The binder covers a stretch of a C40 family peptidase from Bacillaceae that is built largely of loops, edged by short strands and a helix. Small, polar serines lie there among aromatic rings, with an exposed leucine at one side. The binder, a helical miniprotein of 77 residues, lays its first helix along this surface, with some support from its third.

Target sequence: MKVSNTAVSSQTPATNSSKLDALIAEAKKYIGVPYKWGGSTPAAFDCSGYLNYVYNNVGISIPRTVSTIWDATKPVSTPKVGDIVFFNTSSGPSHAGIYLGDNQFIHSGSSTGVTISDMSLSYWKTRYLGVRTAL

Starting binder: GKSRKELERELLEYMYIMQDAHNITMKLIEKGKPEEGMMGFMAKAAEIMKKLEDKEQRKAFMKLFMRMMKEMMEHMQ

Modelled complex:
Amino acid sequence: MKVSNTAVSSQTPATNSSKLDALIAEAKKYIGVPYKWGGSTPAAFDCSGYLNYVYNNVGISIPRTVSTIWDATKPVSTPKVGDIVFFNTSSGPSHAGIYLGDNQFIHSGSSTGVTISDMSLSYWKTRYLGVRTAL
Amino acid sequence: GKSRKELERELLEYMYIMQDAHNITMKLIEKGKPEEGMMGFMAKAAEIMKKLEDKEQRKAFMKLFMRMMKEMMEHMQ
Repeated sequence: MKVSNTAVSSQTPATNSSKLDALIAEAKKYIGVPYKWGGSTPAAFDCSGYLNYVYNNVGISIPRTVSTIWDATKPVSTPKVGDIVFFNTSSGPSHAGIYLGDNQFIHSGSSTGVTISDMSLSYWKTRYLGVRTAL
Repeated sequence: GKSRKELERELLEYMYIMQDAHNITMKLIEKGKPEEGMMGFMAKAAEIMKKLEDKEQRKAFMKLFMRMMKEMMEHMQ
């Protein structure tokens, strides 16, 4: 018996892949948005306000600060696209972004606003703390 | 000397270091220690400026420094 009252795509079994694609698309939407301390909207973002906004818009609730996001996420050994990469830029987990693959991550930095950066750059490499997942 | 691409990469490294100094200063301002924060920020900027030899690097760095100074001063209100 084959009855469906819901819209079903040919990719129903790949819902997690669709959510990942939505996350990355949402993150890239804000490239160029300026940084503002305490900012949490597309007018301007700080580091964790950007992450909080992007994840929430794809249905994933994460906390507001870098350290609380760290506490609420699960460690992984190797970064995968959509994972959160963390850095010690002051004391403990203090900066973070969404991993895009190929040592790239997207984040809101106070020197750049929302941009894609390279984890292999000496500055990021020496401050890297690890990768965690909110998915 | 260094290629334009190498100079741009070097500047980017220093801009990220200023990002650290900016964030530290903003937190110190919130803790009621604006003078400590601003002194540390200015010292780091001076250290970096001594290392920048290229005129375009120095110009871009000074522009970032002035923007961050304005943001921090507004935050102290």

The structures and binding effects that follow are a prediction model's estimates, and none has been measured. Every mutation is in the binder, and each mutant is compared with the working design, the best one so far.

## Mutant 1: p.Glu13Arg/p.Asp20His

Both residues are acids in the first helix. Glu13 lies against target Leu121 and Ser122 and hydrogen-bonds to the backbone of Ser122 and Tyr123. Asp20 hydrogen-bonds to target Tyr123 and forms a salt bridge with target Arg127.

With these mutations, predicted affinity falls steeply, and the model cannot place the binder reliably. Neither replacement offers a carboxylate for those bonds, a plausible cause, though the two effects cannot be separated.

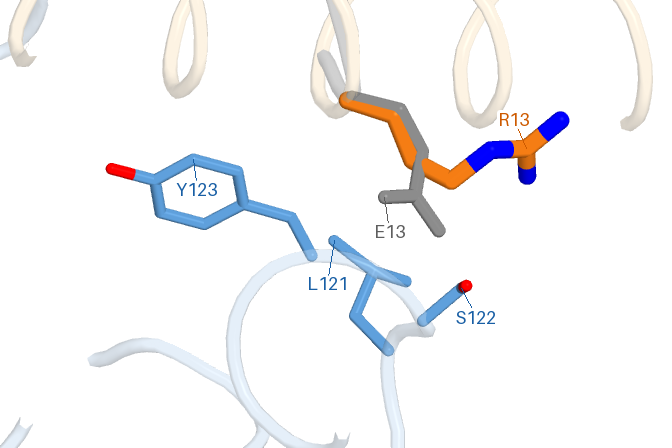
p.Glu13Arg laid onto the earlier pose near target Leu121, Ser122 and Tyr123, with the old side chain gray, the new one orange and target residues blue. Only one of the repeated predictions is pictured each time, with dashes for its possible hydrogen bonds; the discussion ignores those that don't recur across predictions.

## Mutant 2: p.Leu12Gln/p.Glu13Leu

Leu12 only grazes target Leu121, while its neighbor Glu13 bonds to the target backbone just beyond.

This variant is predicted to bind less avidly than the working design. No dependable pose emerges. Swapping the polar and hydrophobic character of adjacent positions may leave neither suited to its surroundings.

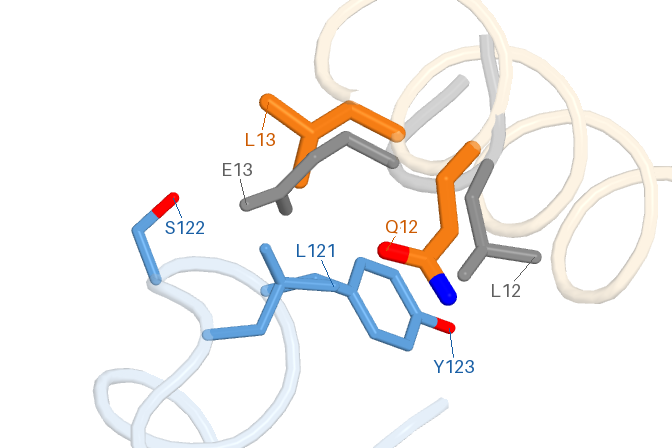
p.Leu12Gln/p.Glu13Leu beside target Leu121, Ser122 and Tyr123.

## Mutant 3: p.Glu13Leu

Here Glu13, with its bonds to the backbone of target Ser122 and Tyr123, changes alone.

The model predicts that binding is greatly diminished, and the pose is again uncertain. A leucine side chain cannot accept hydrogen bonds, so this design may depend on the glutamate to locate its helix. Why the loss exceeds that of mutant 2 is unclear.

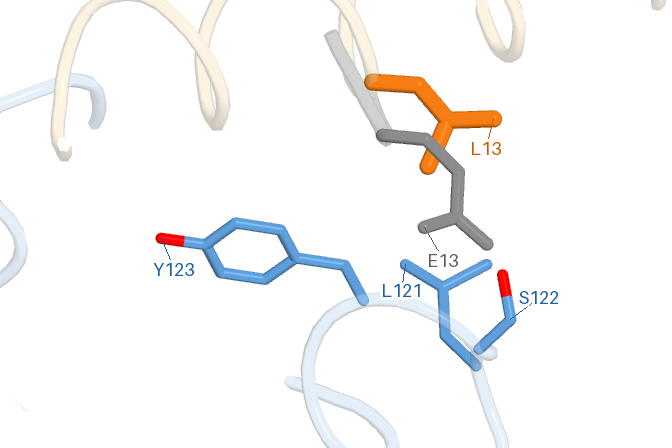
p.Glu13Leu beside target Leu121, Ser122 and Tyr123.

## Mutant 4: p.Met15Asp/p.His75Asn

Met15, in the first helix, rests on target Ser111. His75, in the third, brushes target Trp37.

The prediction is a large regression from the working design, without a trustworthy pose. Putting a short, charged side chain where methionine packed could be costly, but His75 may share the blame.

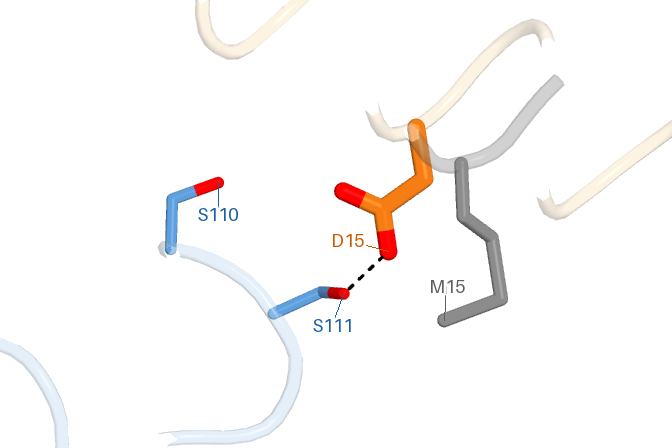
p.Met15Asp near target Ser110 and Ser111.

## Mutant 5: p.Leu12Phe/p.Glu30Gly

Leu12 sits at the fringe of target Leu121. Far along the same helix, Glu30 leans on target Trp37 and hydrogen-bonds to it.

Together these mutations lower predicted affinity and leave the binder's placement unresolved. Glycine removes the side chain that meets the tryptophan and tends to loosen helices, while phenylalanine may be too bulky. Either could account for the result.

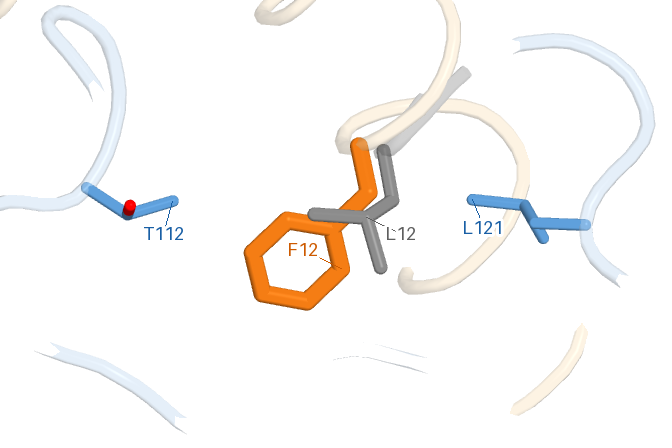
p.Leu12Phe near target Thr112 and Leu121.

## Mutant 6: p.His22Phe

His22, midway along the first helix, lies against target Ser110.

With phenylalanine here, the binder is predicted to rank above the working design. The new ring keeps Ser110 and also reaches target Tyr35, although binder Met68 loses touch with Ser110. A larger, nonpolar ring probably fits better beside the tyrosine. This mutant becomes the working design.

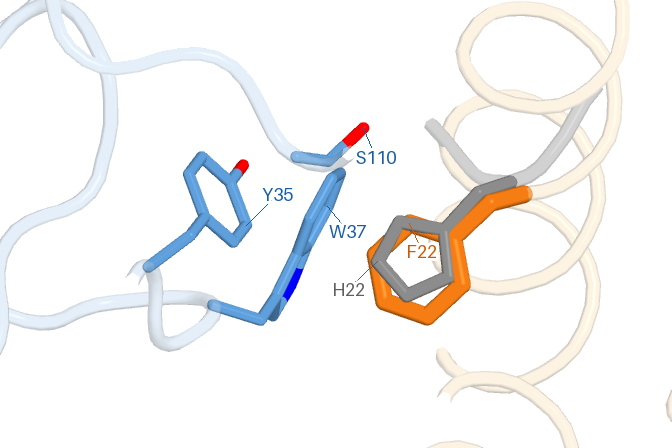
p.His22Phe among target Tyr35, Trp37 and Ser110.

## Mutant 7: p.Gln19Tyr

Gln19 nestles against target Gly109 and Ser110, hydrogen-bonding to the backbone of Ser110 and Ser111 and to the Ser111 side chain.

With tyrosine, computed affinity drops sharply, and no convincing pose remains. A rigid ring is probably too large to approach this loop and reproduce those bonds.

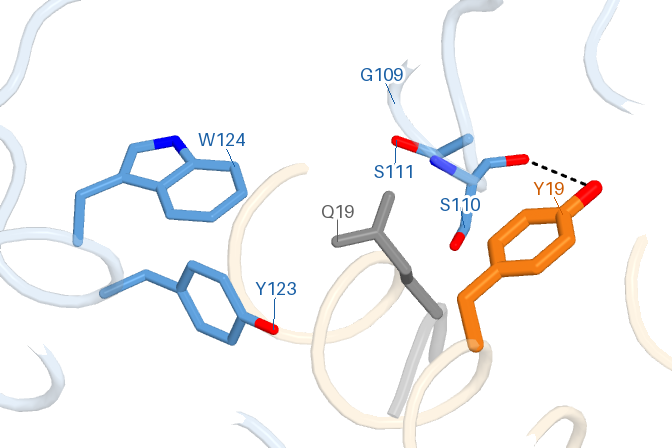
p.Gln19Tyr near target Gly109, Ser110, Ser111, Tyr123 and Trp124.

## Mutant 8: p.Arg67Lys

In the working design, Arg67 reaches from the third helix to hydrogen-bond with the backbone of target Ser111.

The lysine variant is expected to bind about as well as the working design. Lys67 loses that bond and only skims target Tyr35 and Ser110, which suggests the bond contributes little. Arginine stays.

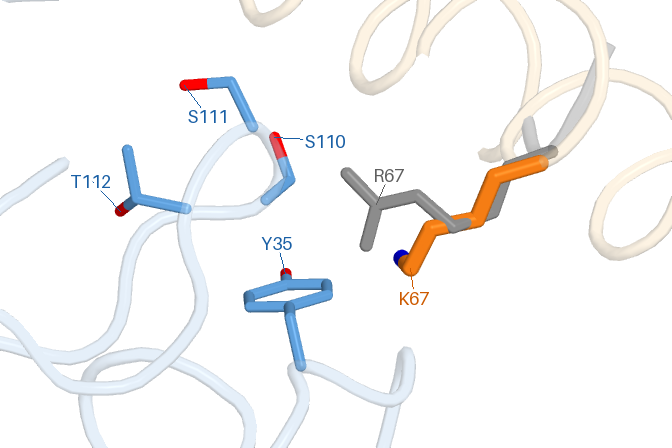
p.Arg67Lys near target Tyr35, Ser110, Ser111 and Thr112.

## Mutant 9: p.Ile17Asn/p.Met26Val

Each residue covers an aromatic side chain of the target: Ile17 lies on Tyr123, and Met26 on Trp37.

According to the model, the pair weakens binding considerably. Val26 still meets Trp37, but Asn17 has no lasting contact. Binder Ile29 now touches Trp37 and binder Gln19 gains contacts, while binder Arg9 and Glu13 let go of target Leu121, and Glu13 loses its bond to Ser122. The helix seems to settle differently, at the expense of its early turns.

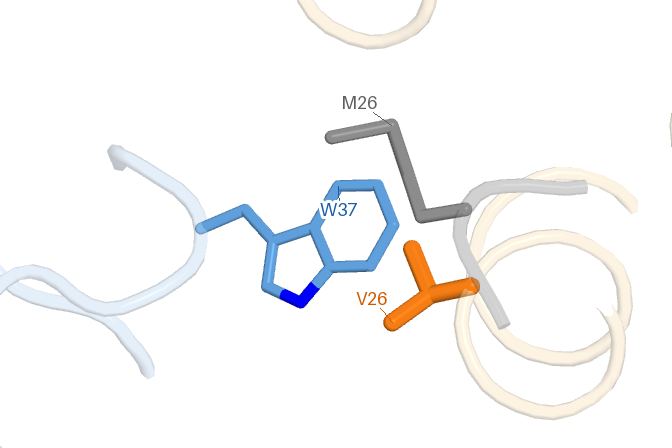
p.Met26Val against target Trp37.

## Mutant 10: p.Met26Thr

This time Met26, lying on target Trp37, is the only residue changed.

The model scores this as a step back from the working design. Thr26 still touches the ring, and the same contacts are gained and lost elsewhere as in mutant 9. Threonine and valine are both short and branched near the backbone, so methionine's reach may be what keeps the helix seated. The larger loss in mutant 9 hints that Ile17 matters too.

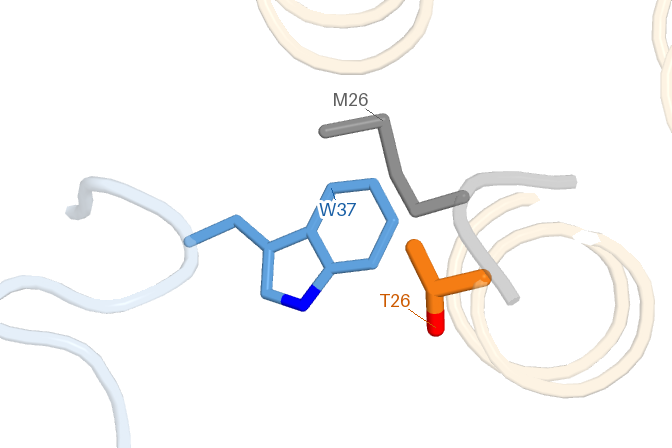
p.Met26Thr against target Trp37.

## Mutant 11: p.Glu13Asp

Glu13 currently lies along target Leu121, Ser122 and Tyr123, bonding to the backbone of the latter two.

Shortening it to aspartate reduces predicted affinity. Asp13 retains only the Leu121 contact and the bond to Tyr123. The charge is unchanged, so the cost probably comes from lost reach and packing, or from aspartate's poorer fit in a helix.

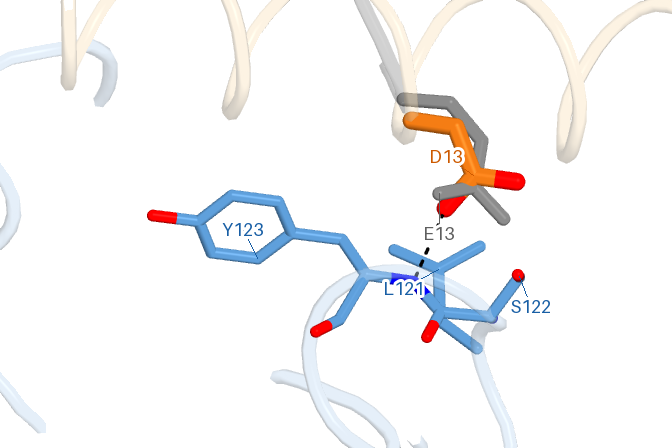
p.Glu13Asp beside target Leu121, Ser122 and Tyr123.

## Mutant 12: p.Tyr16Phe/p.Met18Leu

Tyr16 sits among target Leu121, Tyr123 and Trp124, with its hydroxyl bonded to target Ser117. Met18 has no consistent contact with the target.

With both mutations, the binder ranks far above the working design in predicted affinity. Phe16 gives up the Ser117 bond, keeps its hydrophobic neighbors and adds target Thr112, while binder Gln19 now packs against target Ser111. Leu18 stays out of the interface. The ring may seat better without a hydroxyl to accommodate, though Leu18 could help indirectly. Both mutations are carried forward.

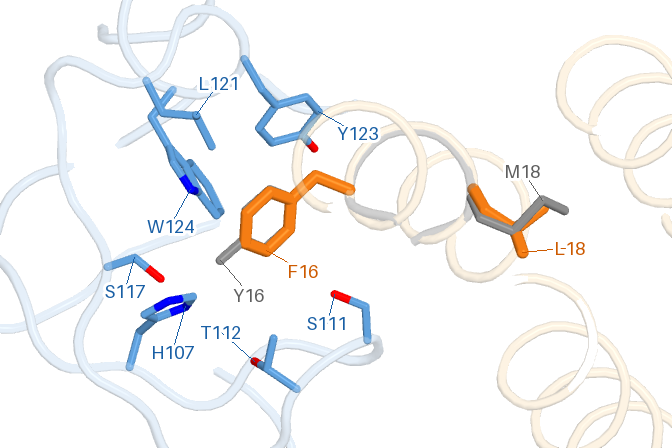
p.Tyr16Phe/p.Met18Leu with target His107, Ser111, Thr112, Ser117, Leu121, Tyr123 and Trp124.

## Mutant 13: p.Phe16Tyr/p.Asn23Gln

Phe16 is surrounded by target Thr112, Leu121, Tyr123 and Trp124. Asn23 touches target Trp37 and hydrogen-bonds to target Ser110.

With this pair, modelled affinity falls a long way. Tyr16 regains Ser117 but loses Thr112, and Gln23 stays on Trp37 while moving its bond to target Tyr35. Leu18 is still present, so the result fits a preference for phenylalanine at 16, but the longer Gln23 could also be responsible.

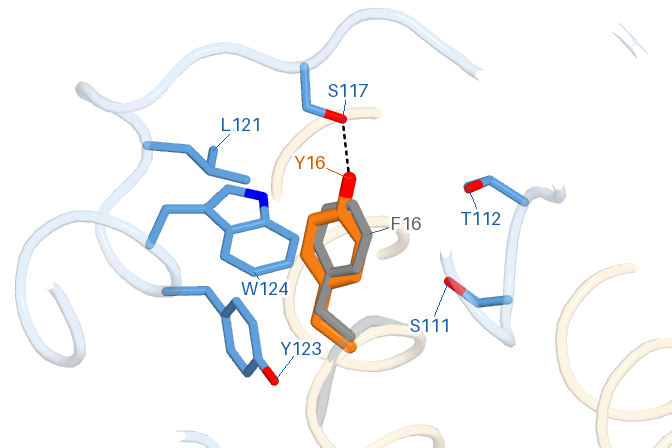
p.Phe16Tyr among target Ser111, Thr112, Ser117, Leu121, Tyr123 and Trp124.

## Mutant 14: p.Glu13Ile/p.Gln19Asp

Both residues hydrogen-bond to the target backbone, Glu13 at Ser122 and Tyr123, and Gln19 at Ser110 and Ser111.

This variant is expected to bind more avidly than the working design. Ile13 touches only Leu121. Asp19 lies against both serines of its loop and bonds to the backbone and side chain of Ser111. Binder Leu12 and Met15 gain packing on target Leu121 and Ser111, respectively.

Leucine at 13 fared badly earlier, yet Glu13's bonds are evidently dispensable here. The shorter Asp19 may let the helix sit closer, or the changes made since then may compensate. Neither mutation is tested alone, and both enter the working design.

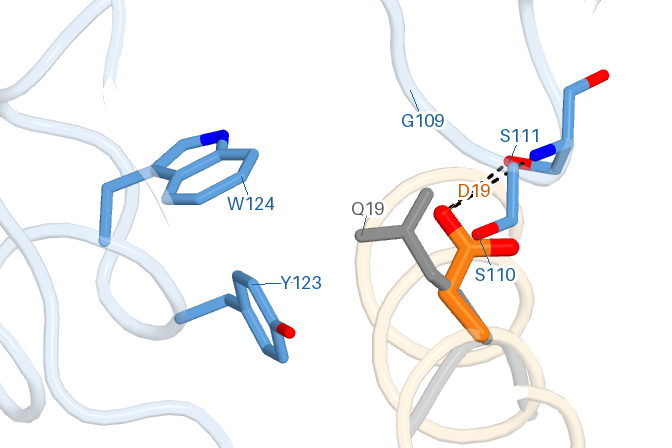
p.Gln19Asp near target Gly109, Ser110, Ser111, Tyr123 and Trp124.

## Mutant 15: p.Leu12Met/p.Leu64Phe

Leu12 now packs against target Leu121, and Leu64, in the third helix, against target Ser111.

The model predicts much weaker binding, in a different pose. Met12 meets target Lys29, and Phe64 meets target Ile31 and Gly32. The replacements may fit the original site poorly, but the new contacts do not show which is at fault.

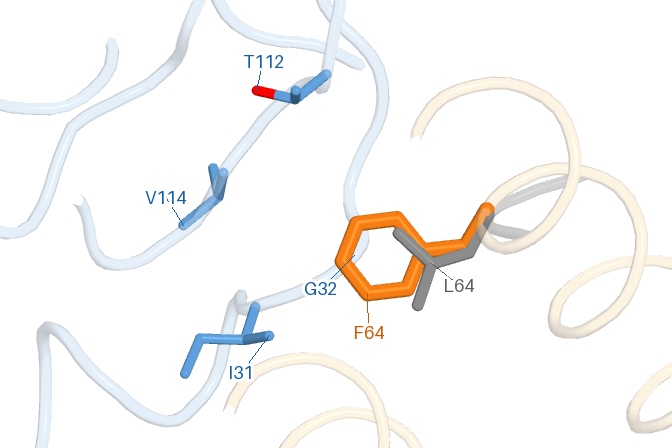
p.Leu64Phe near target Ile31, Gly32, Thr112 and Val114, with the old binder laid onto the new pose.

## Mutant 16: p.Leu12Tyr

Leu12, resting on target Leu121, changes by itself.

The predicted result is a major setback relative to the working design. The pose shifts, and Tyr12 finds no stable partner. A large ring with a polar tip probably cannot fit where leucine does.

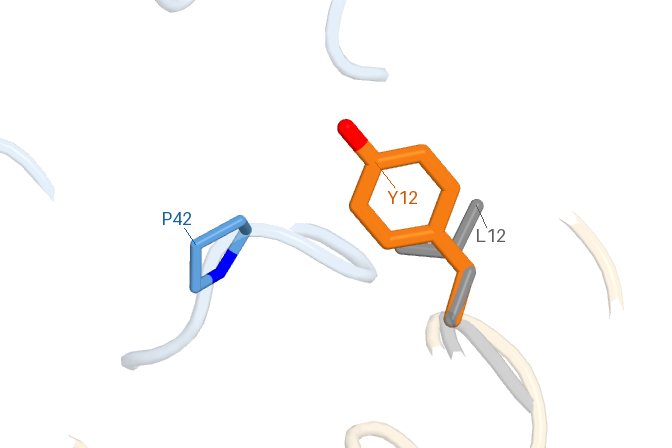
p.Leu12Tyr with target Pro42, the old binder laid onto the new pose.

## What the predictions favor

The best design is mutant 14, which differs from the start by p.Glu13Ile/p.Tyr16Phe/p.Met18Leu/p.Gln19Asp/p.His22Phe. It is predicted to bind far better than the starting binder, with a confidently modelled interface.

Final binder: GKSRKELERELLIYMFILDDAFNITMKLIEKGKPEEGMMGFMAKAAEIMKKLEDKEQRKAFMKLFMRMMKEMMEHMQ

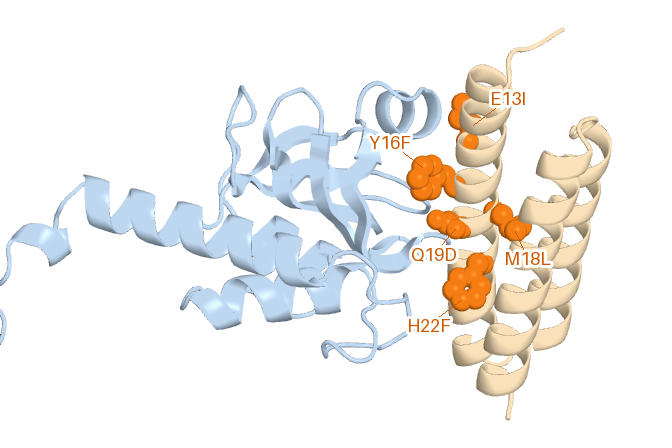
The final complex, with the target pale blue, the binder pale orange and side chains that differ from the start as orange spheres.

Around target Leu121, Tyr123 and Trp124, the predictions favor hydrophobic packing from binder Leu12, Phe16 and Ile17, with Asp20 bonded to Tyr123 and paired with target Arg127. Position 13 depends on context: glutamate beats leucine or aspartate as single changes, while isoleucine succeeds in the company of Asp19.

At the loop bearing target Ser110 and Ser111, they favor a compact hydrogen-bond acceptor at binder position 19, flanked by Met15, Phe22 and Asn23. The third helix adds Leu64 and Met68, and position 67 tolerates arginine or lysine. Target Trp37 is best covered by a long side chain at binder position 26, with Lys27 and Glu30 alongside.

The changes to avoid are tyrosine at binder position 12 or 19 and short, branched side chains at 26. Tyrosine at 16, aspartate at 15, asparagine at 17 and the loss of Asp20 or Glu30 also look unfavorable, although that evidence comes only from paired mutations.